Client: This site on a plasmid stabilization protein from Pseudomonadota mixes acidic and basic side chains with hydrophobic ones and exposed loop backbone. How does an antibody Fv match such varied chemistry?

The target sequence: MTSVELGRGAIDDLDRITDFLMAHDADNAVERKDELLDALRVLTYAPEIGRRAGTGTRELVVGRAARGYVVRYRYVPRADVAVVISIRHQRESR

The starting Fv: VH: EVQLVQSGAEVKKPGASVKVSCKASGYTFTDHHIHWVRQAPGQGLEWIGGIRPATGSAKYRQKFQGRVTMTADTSTSTVYMELSSLRSEDTAVYYCARLQVIEDGGTRSIGFDVWGQGTLVTVSS VL: DVQVTQSPSSLSASVGDRVTITCRSSQSRNSSAAAKRLSWYLHKPGKAPQLLIYEASTRASGVPDRFSGSGSGTDFTLTISSLQPEDFATYYCMQLFELPFTFGQGTKVEIK

Folding the sequences together gives this model.
Amino acid sequence: MTSVELGRGAIDDLDRITDFLMAHDADNAVERKDELLDALRVLTYAPEIGRRAGTGTRELVVGRAARGYVVRYRYVPRADVAVVISIRHQRESR
Amino acid sequence: EVQLVQSGAEVKKPGASVKVSCKASGYTFTDHHIHWVRQAPGQGLEWIGGIRPATGSAKYRQKFQGRVTMTADTSTSTVYMELSSLRSEDTAVYYCARLQVIEDGGTRSIGFDVWGQGTLVTVSS
Amino acid sequence: DVQVTQSPSSLSASVGDRVTITCRSSQSRNSSAAAKRLSWYLHKPGKAPQLLIYEASTRASGVPDRFSGSGSGTDFTLTISSLQPEDFATYYCMQLFELPFTFGQGTKVEIK
Repeated sequence: MTSVELGRGAIDDLDRITDFLMAHDADNAVERKDELLDALRVLTYAPEIGRRAGTGTRELVVGRAARGYVVRYRYVPRADVAVVISIRHQRESR
Repeated sequence: EVQLVQSGAEVKKPGASVKVSCKASGYTFTDHHIHWVRQAPGQGLEWIGGIRPATGSAKYRQKFQGRVTMTADTSTSTVYMELSSLRSEDTAVYYCARLQVIEDGGTRSIGFDVWGQGTLVTVSS
Repeated sequence: DVQVTQSPSSLSASVGDRVTITCRSSQSRNSSAAAKRLSWYLHKPGKAPQLLIYEASTRASGVPDRFSGSGSGTDFTLTISSLQPEDFATYYCMQLFELPFTFGQGTKVEIK
């Protein structure tokens, strides 16, 4: 099973997303975070599922189409590890 | 044309081992995973495990852990499944199948899109 | 582990009948994309299984449009709108939510 690791940037992004959810949808914030993390489970058995996004990285869109997240990650075949680099809301503005 | 061609039927005695081959053609062998599924007489389909040919990394269903080994030979585009300590209940047709990442517009999906023809393994005294 | 349970175990039907087979997952997925990782296969004796539906509802290449799939989360349905002679077979759902991959028990569709 491929290991899935959150890089520093992805951890920071997840915290930012959680903070946003707590501020704007507090009743569902934990559930929404859990949904996002559950959606990454596919990387443990199909790390190639993400669309190639240049320079050895891939992107996986997770969640609802209009309220989805874009997960950018690198799959390292020799180590059999998917390293999550960043997580962004699909249409999130600053 | 994508094909998976398996080795021929085997007859084994209890306690022996069997090694089934699955030769891939028509696609880049290291781009996709190969999984193994069996069907015992009168029973449904059962997932055994899968291998990533690019790395040789394999995962097995817990009930087979310790008895099954999957390997890949990239030079011949062939996956092998070896099952040891055979019992009569291991009598089954064994299939290899390709786990395909399927392009669907801007979305990528997975499924077992191509299957080998099956290999009957009979375990009897 | 995620278990999937098919219903019915078998059915008898005539050519032209509408057939519905259900598959129920023991667990729901939280994400809508992950909630659809279920596929349907057709299997005839002496033949390899054939992928019919992936991602709960998308027909595989070359599969006739009389086959349709629906559902997400826990409840999934395969429908054959007008059964044909070549459709008498055993049908399996398989969950791809997580390893280990698991199949339903199968639904045998027999000629009445």

Consultant: Every structure and binding outcome here comes from computation, not measurement. H: and L: mark the antibody's heavy and light chains, each numbered sequentially, and residues without a prefix belong to the target. Each design is compared with the template, the best design so far.

Client: Suppose I claim that L:Asn30Pro binds about as well as the starting design. True or false?

Consultant: False; it is predicted to bind better and becomes the template. In CDR-L1, the asparagine rests against Glu35, while proline reaches Asp38 as well. Neighbouring L:Ser31 gains a hydrogen bond to Asp38, although L:Glu98 loses its salt bridge with Arg41. Proline restricts the backbone and may hold the loop in a shape that suits this helix.

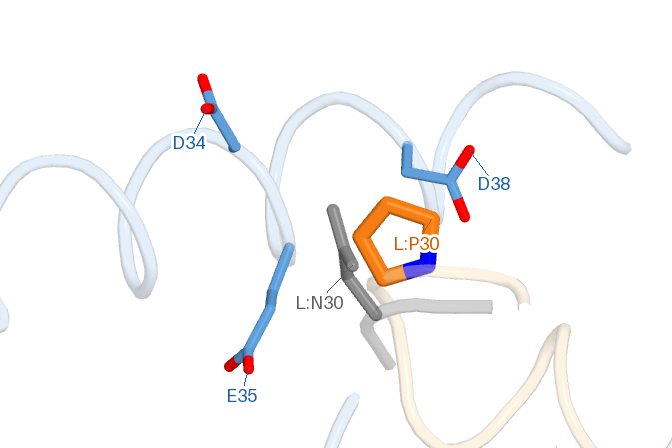
L:Asn30Pro, with the old side chain gray, the new one orange, and target Asp34, Glu35 and Asp38 blue. Throughout, dashed lines are the polar contacts of just the one model drawn; the text follows the consensus of the predictions, so the two can differ.

Client: True or false: H:Thr107Gln makes the antibody a weaker binder.

Consultant: False; predicted binding barely shifts, and the template stays. This CDR-H3 threonine has no lasting contact with the target, and glutamine only grazes Arg51, so there seems little to gain or lose.

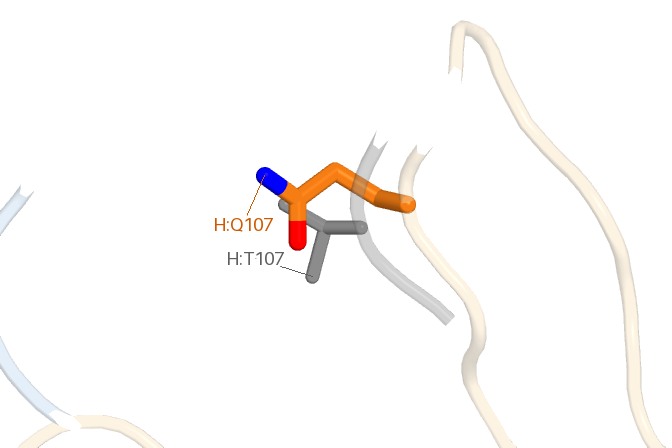
H:Thr107Gln, with no target residue near enough to draw.

Client: Would H:His33Asn + H:Arg52Lys + L:Pro30Asp bind more weakly than the template, or more strongly?

Consultant: Far more weakly, by prediction. In CDR-H1, H:His33 hydrogen-bonds to Glu48, whereas asparagine bonds to the Tyr45 backbone. In CDR-H2, H:Arg52 bonds to Thr2, lies against Pro47 and forms a salt bridge with Asp80; lysine bonds to Tyr75 and touches Asp80 without the bridge. L:Asp30 loses proline's contacts with Glu35 and Asp38, perhaps through charge repulsion. The replacements come together, so none can be blamed alone.

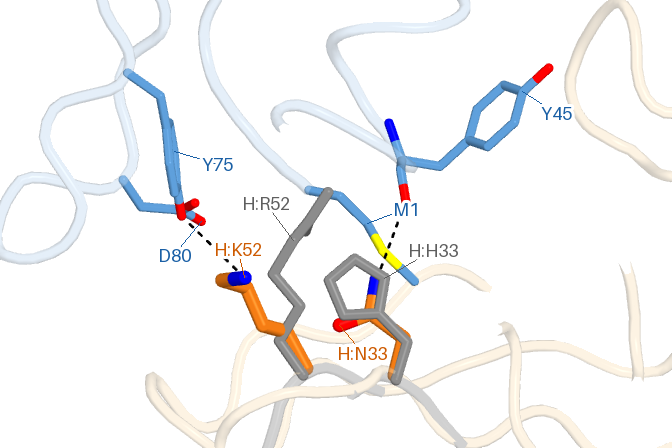
H:Arg52Lys and H:His33Asn near Met1, Tyr45, Tyr75 and Asp80, with the old binder laid onto the new pose.

Client: Is L:Arg29Gln favourable or unfavourable for binding?

Consultant: Strongly unfavourable in the model. This CDR-L1 arginine forms a salt bridge with Asp38 and also lies against Arg41, despite their like charges. The glutamine design cannot be placed reliably on the target. Losing the positive charge that pairs with Asp38 is a plausible cause.

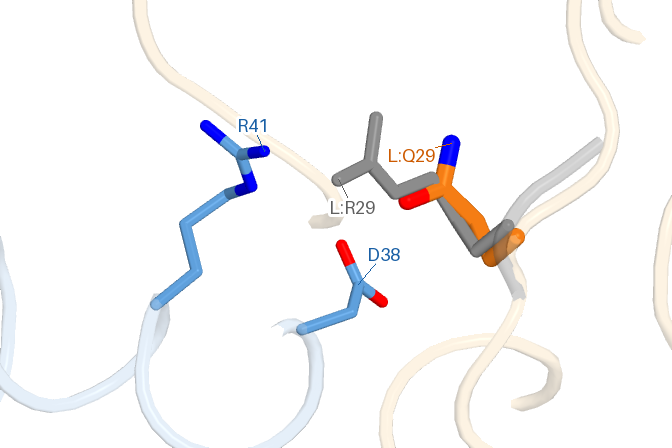
L:Arg29Gln laid onto the template's pose, beside Asp38 and Arg41.

Client: Would L:Glu98Phe hurt how the antibody sticks?

Consultant: Yes, it is predicted to hurt badly, and no dependable bound arrangement emerges. In the template, this CDR-L3 glutamate only brushes Arg41 and Tyr45, so its contacts do not explain so large a loss. A bulky ring may simply fit poorly at a polar edge.

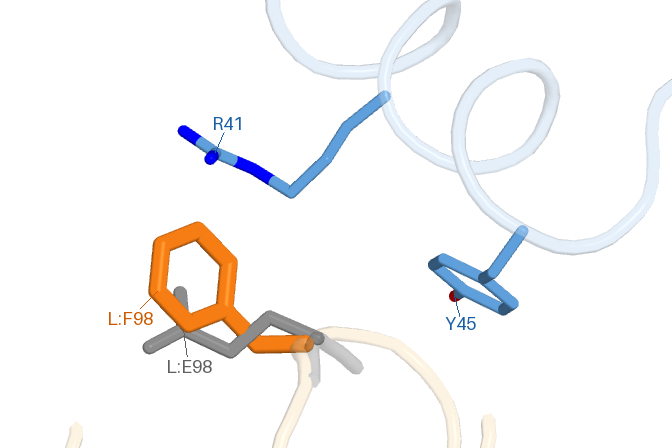
L:Glu98Phe laid onto the template's pose, beside Arg41 and Tyr45.

Client: My claim is that H:His33Trp and the template bind about equally. True or false?

Consultant: False; its computed binding is far worse. Histidine both touches and hydrogen-bonds to Glu48, while the tryptophan design finds no convincing position on the target. The larger ring probably cannot make that bond in the space available.

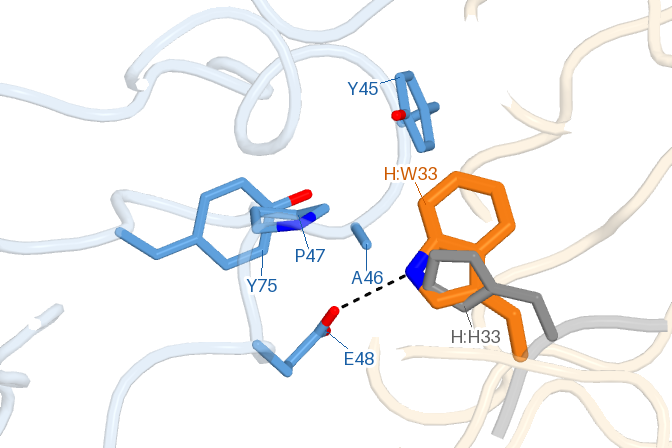
H:His33Trp with Tyr45, Ala46, Pro47, Glu48 and Tyr75.

Client: True or false: L:Arg29Ser weakens binding.

Consultant: True, it is predicted to become much weaker. Serine makes no lasting target contact, so the Asp38 salt bridge disappears. Farther away, H:His33 loses Glu48, and H:Glu103 loses a salt bridge with Arg51. The arginine may therefore help seat the whole Fv.

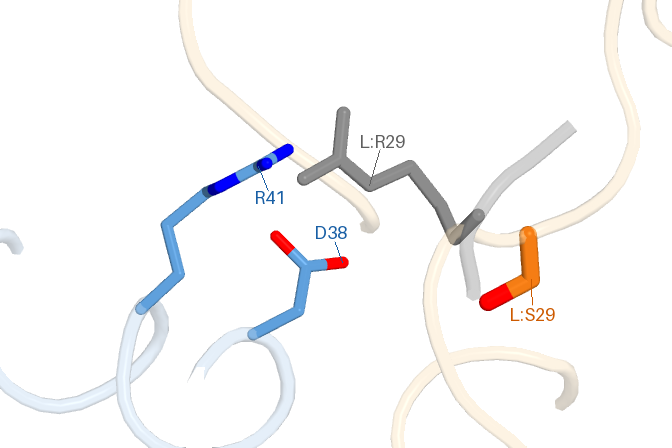
L:Arg29Ser beside Asp38 and Arg41.

Client: Would H:Ser57Asn bind more weakly or more strongly?

Consultant: Probably neither; the predictions are roughly equal, and the template stays. Both side chains hydrogen-bond from CDR-H2 to Asp80. Asparagine also nestles against it, and the salt bridge from L:Glu98 to Arg41 returns, without evident benefit. Either small polar residue seems to serve.

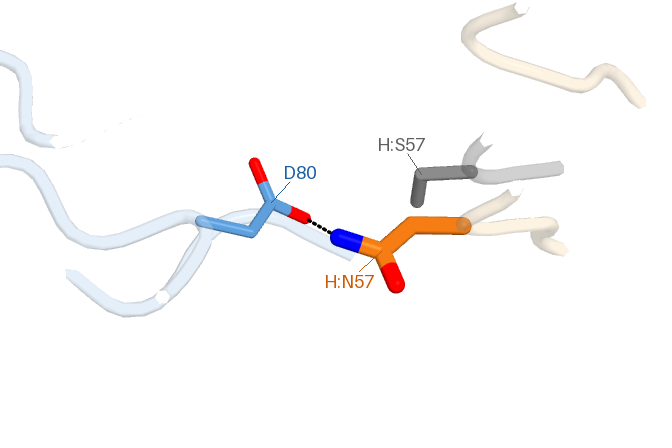
H:Ser57Asn beside Asp80.

Client: Tell me whether L:Phe101Leu is favourable or unfavourable.

Consultant: Very unfavourable, according to the prediction. This CDR-L3 phenylalanine sits against Tyr45, and with leucine the placement of the antibody becomes uncertain. Leucine is still hydrophobic, which suggests that the ring's size and flat shape matter here.

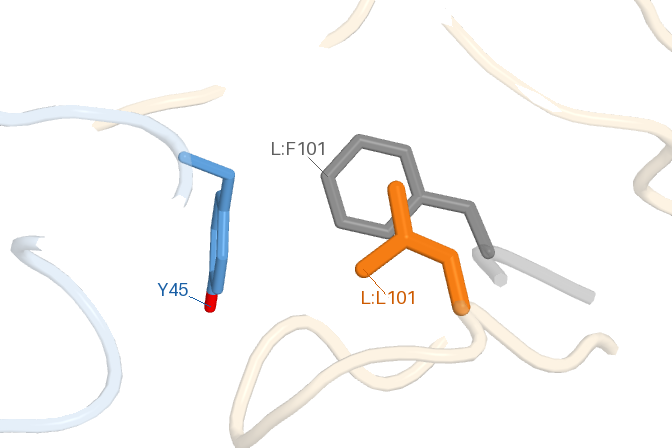
L:Phe101Leu beside Tyr45.

Client: Would L:Arg29Leu hurt the antibody's hold?

Consultant: Yes, a large loss is expected, with no trustworthy model of the complex. Leucine offers hydrocarbon bulk but cannot replace the salt bridge to Asp38. Taken with glutamine and serine, it points to a need for arginine's charge and reach.

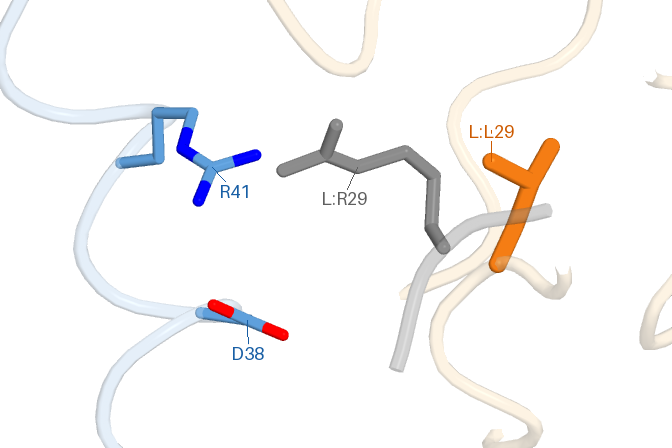
L:Arg29Leu beside Asp38 and Arg41.

Client: Suppose I say H:Thr107Gln + H:Gly111Ala + L:Ala33Thr binds about as well as the template. True or false?

Consultant: False; it is predicted to bind better, and all three replacements enter the template. None of the old residues has a steady target contact. Now L:Thr33 in CDR-L1 hydrogen-bonds to the Gly63 backbone, H:Gln107 skims Arg51, and H:Ala111 stays clear of the target. Elsewhere, L:Glu98 regains its bridge to Arg41, while L:Ser31 loses a hydrogen bond to Asp38.

The bond to Gly63 is an attractive explanation, since threonine adds a hydroxyl and H:Thr107Gln alone looks neutral. But alanine could also stiffen CDR-H3, and no design separates these effects.

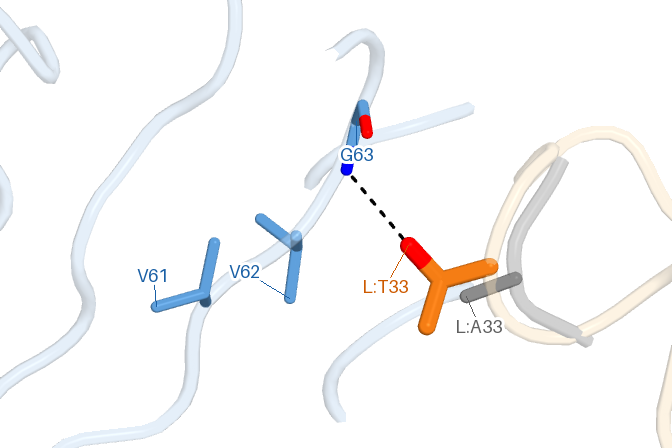
L:Ala33Thr beside Val61, Val62 and Gly63.

Client: True or false: H:Thr55Ser makes a weaker binder.

Consultant: False; modelled binding is stronger, and this becomes the template. Threonine in CDR-H2 touches Pro77, whereas serine meets Arg78. H:Ala54 takes over Pro77 and H:Ser57 settles against Asp80, though H:Ile110 loses Ile49. Removing a methyl group may let the loop fit this stretch more closely.

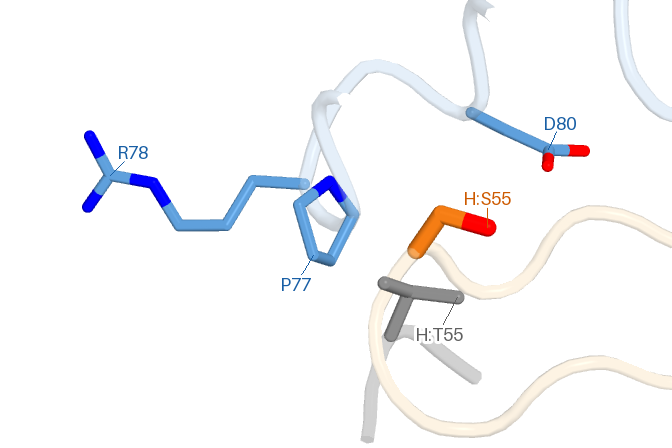
H:Thr55Ser with Pro77, Arg78 and Asp80.

Client: Would H:Arg108Lys bind more weakly than the template, or more strongly?

Consultant: More weakly, the prediction says. This CDR-H3 arginine hydrogen-bonds to the backbone of Glu48 and Ile49 and lies along Ile49, Gly50 and Arg51. Lysine still touches Ile49 and remains near the like-charged Arg58, but loses those bonds, and L:Thr33 loses its bond to Gly63. Charge alone apparently cannot replace arginine's flat array of hydrogen-bond donors.

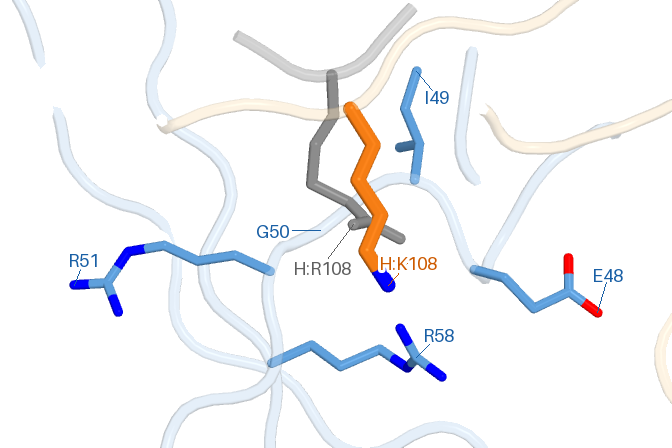
H:Arg108Lys with Glu48, Ile49, Gly50, Arg51 and Arg58.

Client: Is H:Arg108Gln favourable or unfavourable?

Consultant: Unfavourable, as computed. Glutamine touches Ile49 and Leu60 and bonds to the backbone of Glu59 and Val61 instead of Glu48 and Ile49. H:Gln107 gains contacts nearby, but CDR-H2 gives up packing against Pro77, Arg78 and Asp80. The new bonds seem not to repay those losses.

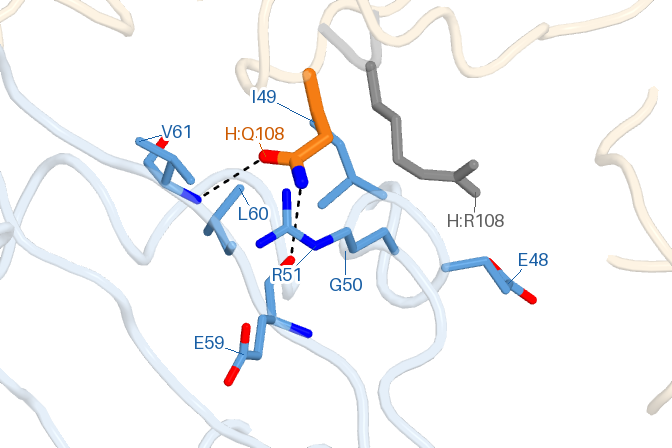
H:Arg108Gln with Glu48 through Arg51 and Glu59 through Val61.

Client: Would H:Arg108Phe hurt binding?

Consultant: Yes, it is predicted to hurt severely. The ring lies against Val42 and Ile49 but cannot make arginine's backbone bonds. The antibody shifts on the target, breaking the bond from H:His33 to Glu48 and the CDR-H2 contacts with Pro77 and Arg78. Hydrophobic contact looks a poor substitute here.

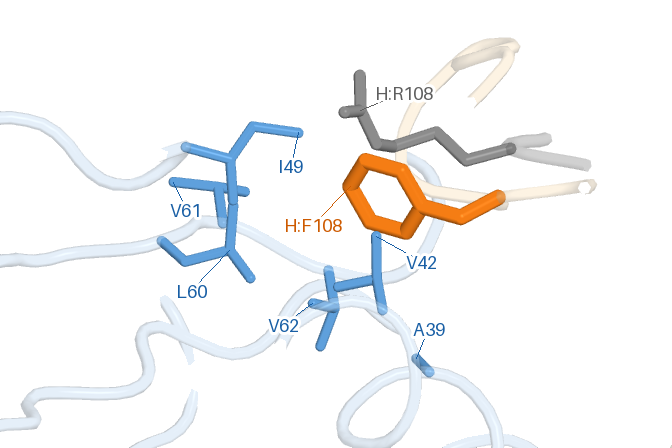
H:Arg108Phe near Val42, Ile49 and Leu60 through Val62, with the old binder laid onto the new pose.

Client: I claim that H:Arg108Ile and the template bind about equally. True or false?

Consultant: False; predicted binding is far worse, and no reliable docking emerges. Short, branched isoleucine has no side-chain donor for the backbone of Glu48 and Ile49. Both nonpolar replacements fare worse than both polar ones, consistent with a position that needs hydrogen bonding.

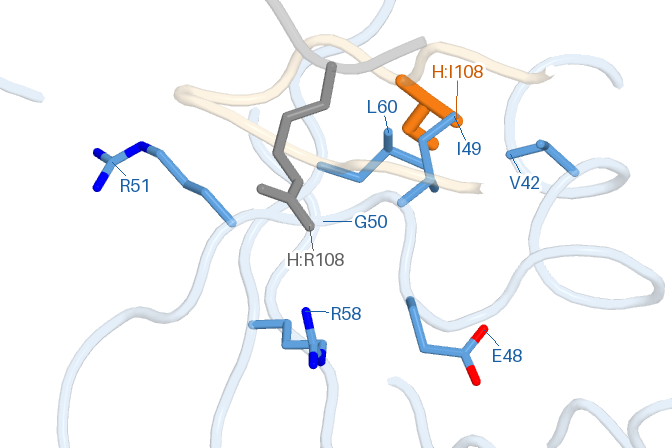
H:Arg108Ile laid onto the template's pose, near Val42, Glu48 through Arg51, Arg58 and Leu60.

Client: Which design is best overall?

Consultant: The one carrying L:Asn30Pro + L:Ala33Thr + H:Thr55Ser + H:Thr107Gln + H:Gly111Ala. It is predicted to bind far better than the start, and its interface is modelled with confidence.

Its sequence: VH: EVQLVQSGAEVKKPGASVKVSCKASGYTFTDHHIHWVRQAPGQGLEWIGGIRPASGSAKYRQKFQGRVTMTADTSTSTVYMELSSLRSEDTAVYYCARLQVIEDGGQRSIAFDVWGQGTLVTVSS VL: DVQVTQSPSSLSASVGDRVTITCRSSQSRPSSTAAKRLSWYLHKPGKAPQLLIYEASTRASGVPDRFSGSGSGTDFTLTISSLQPEDFATYYCMQLFELPFTFGQGTKVEIK

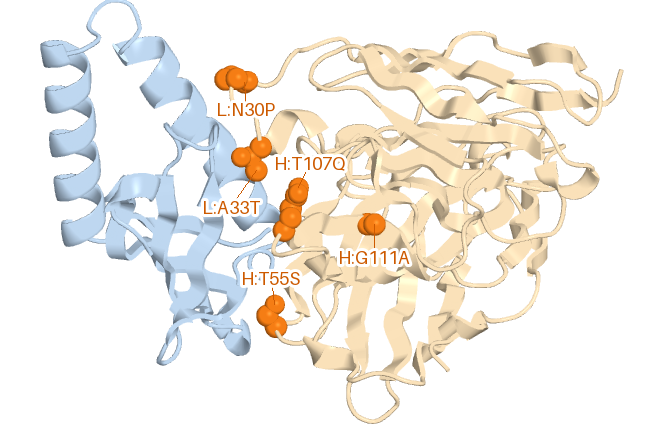
The final complex, with the target pale blue, the binder pale orange, and side chains that differ from the start as orange spheres.

Client: What does this target want from a binder?

Consultant: The predictions favour a long positive side chain, L:Arg29, facing Asp38, and the hydrogen-bond donors of H:Arg108 along the backbone of Glu48 and Ile49. They also favour compact, polar H:His33 at Glu48 and aromatic L:Phe101 against Tyr45. H:Arg52 bridges to Asp80 and seems worth keeping, though it is never replaced alone.

Around those anchors, they prefer rigid L:Pro30 by the acidic helix, small H:Ser55 by Arg78, and serine or asparagine at H:57 for Asp80. L:Thr33 may help by reaching the Gly63 backbone. They argue against uncharged residues at L:29, bulky rings at H:33 or L:98, leucine at L:101, and replacing H:Arg108, especially with a hydrophobic side chain.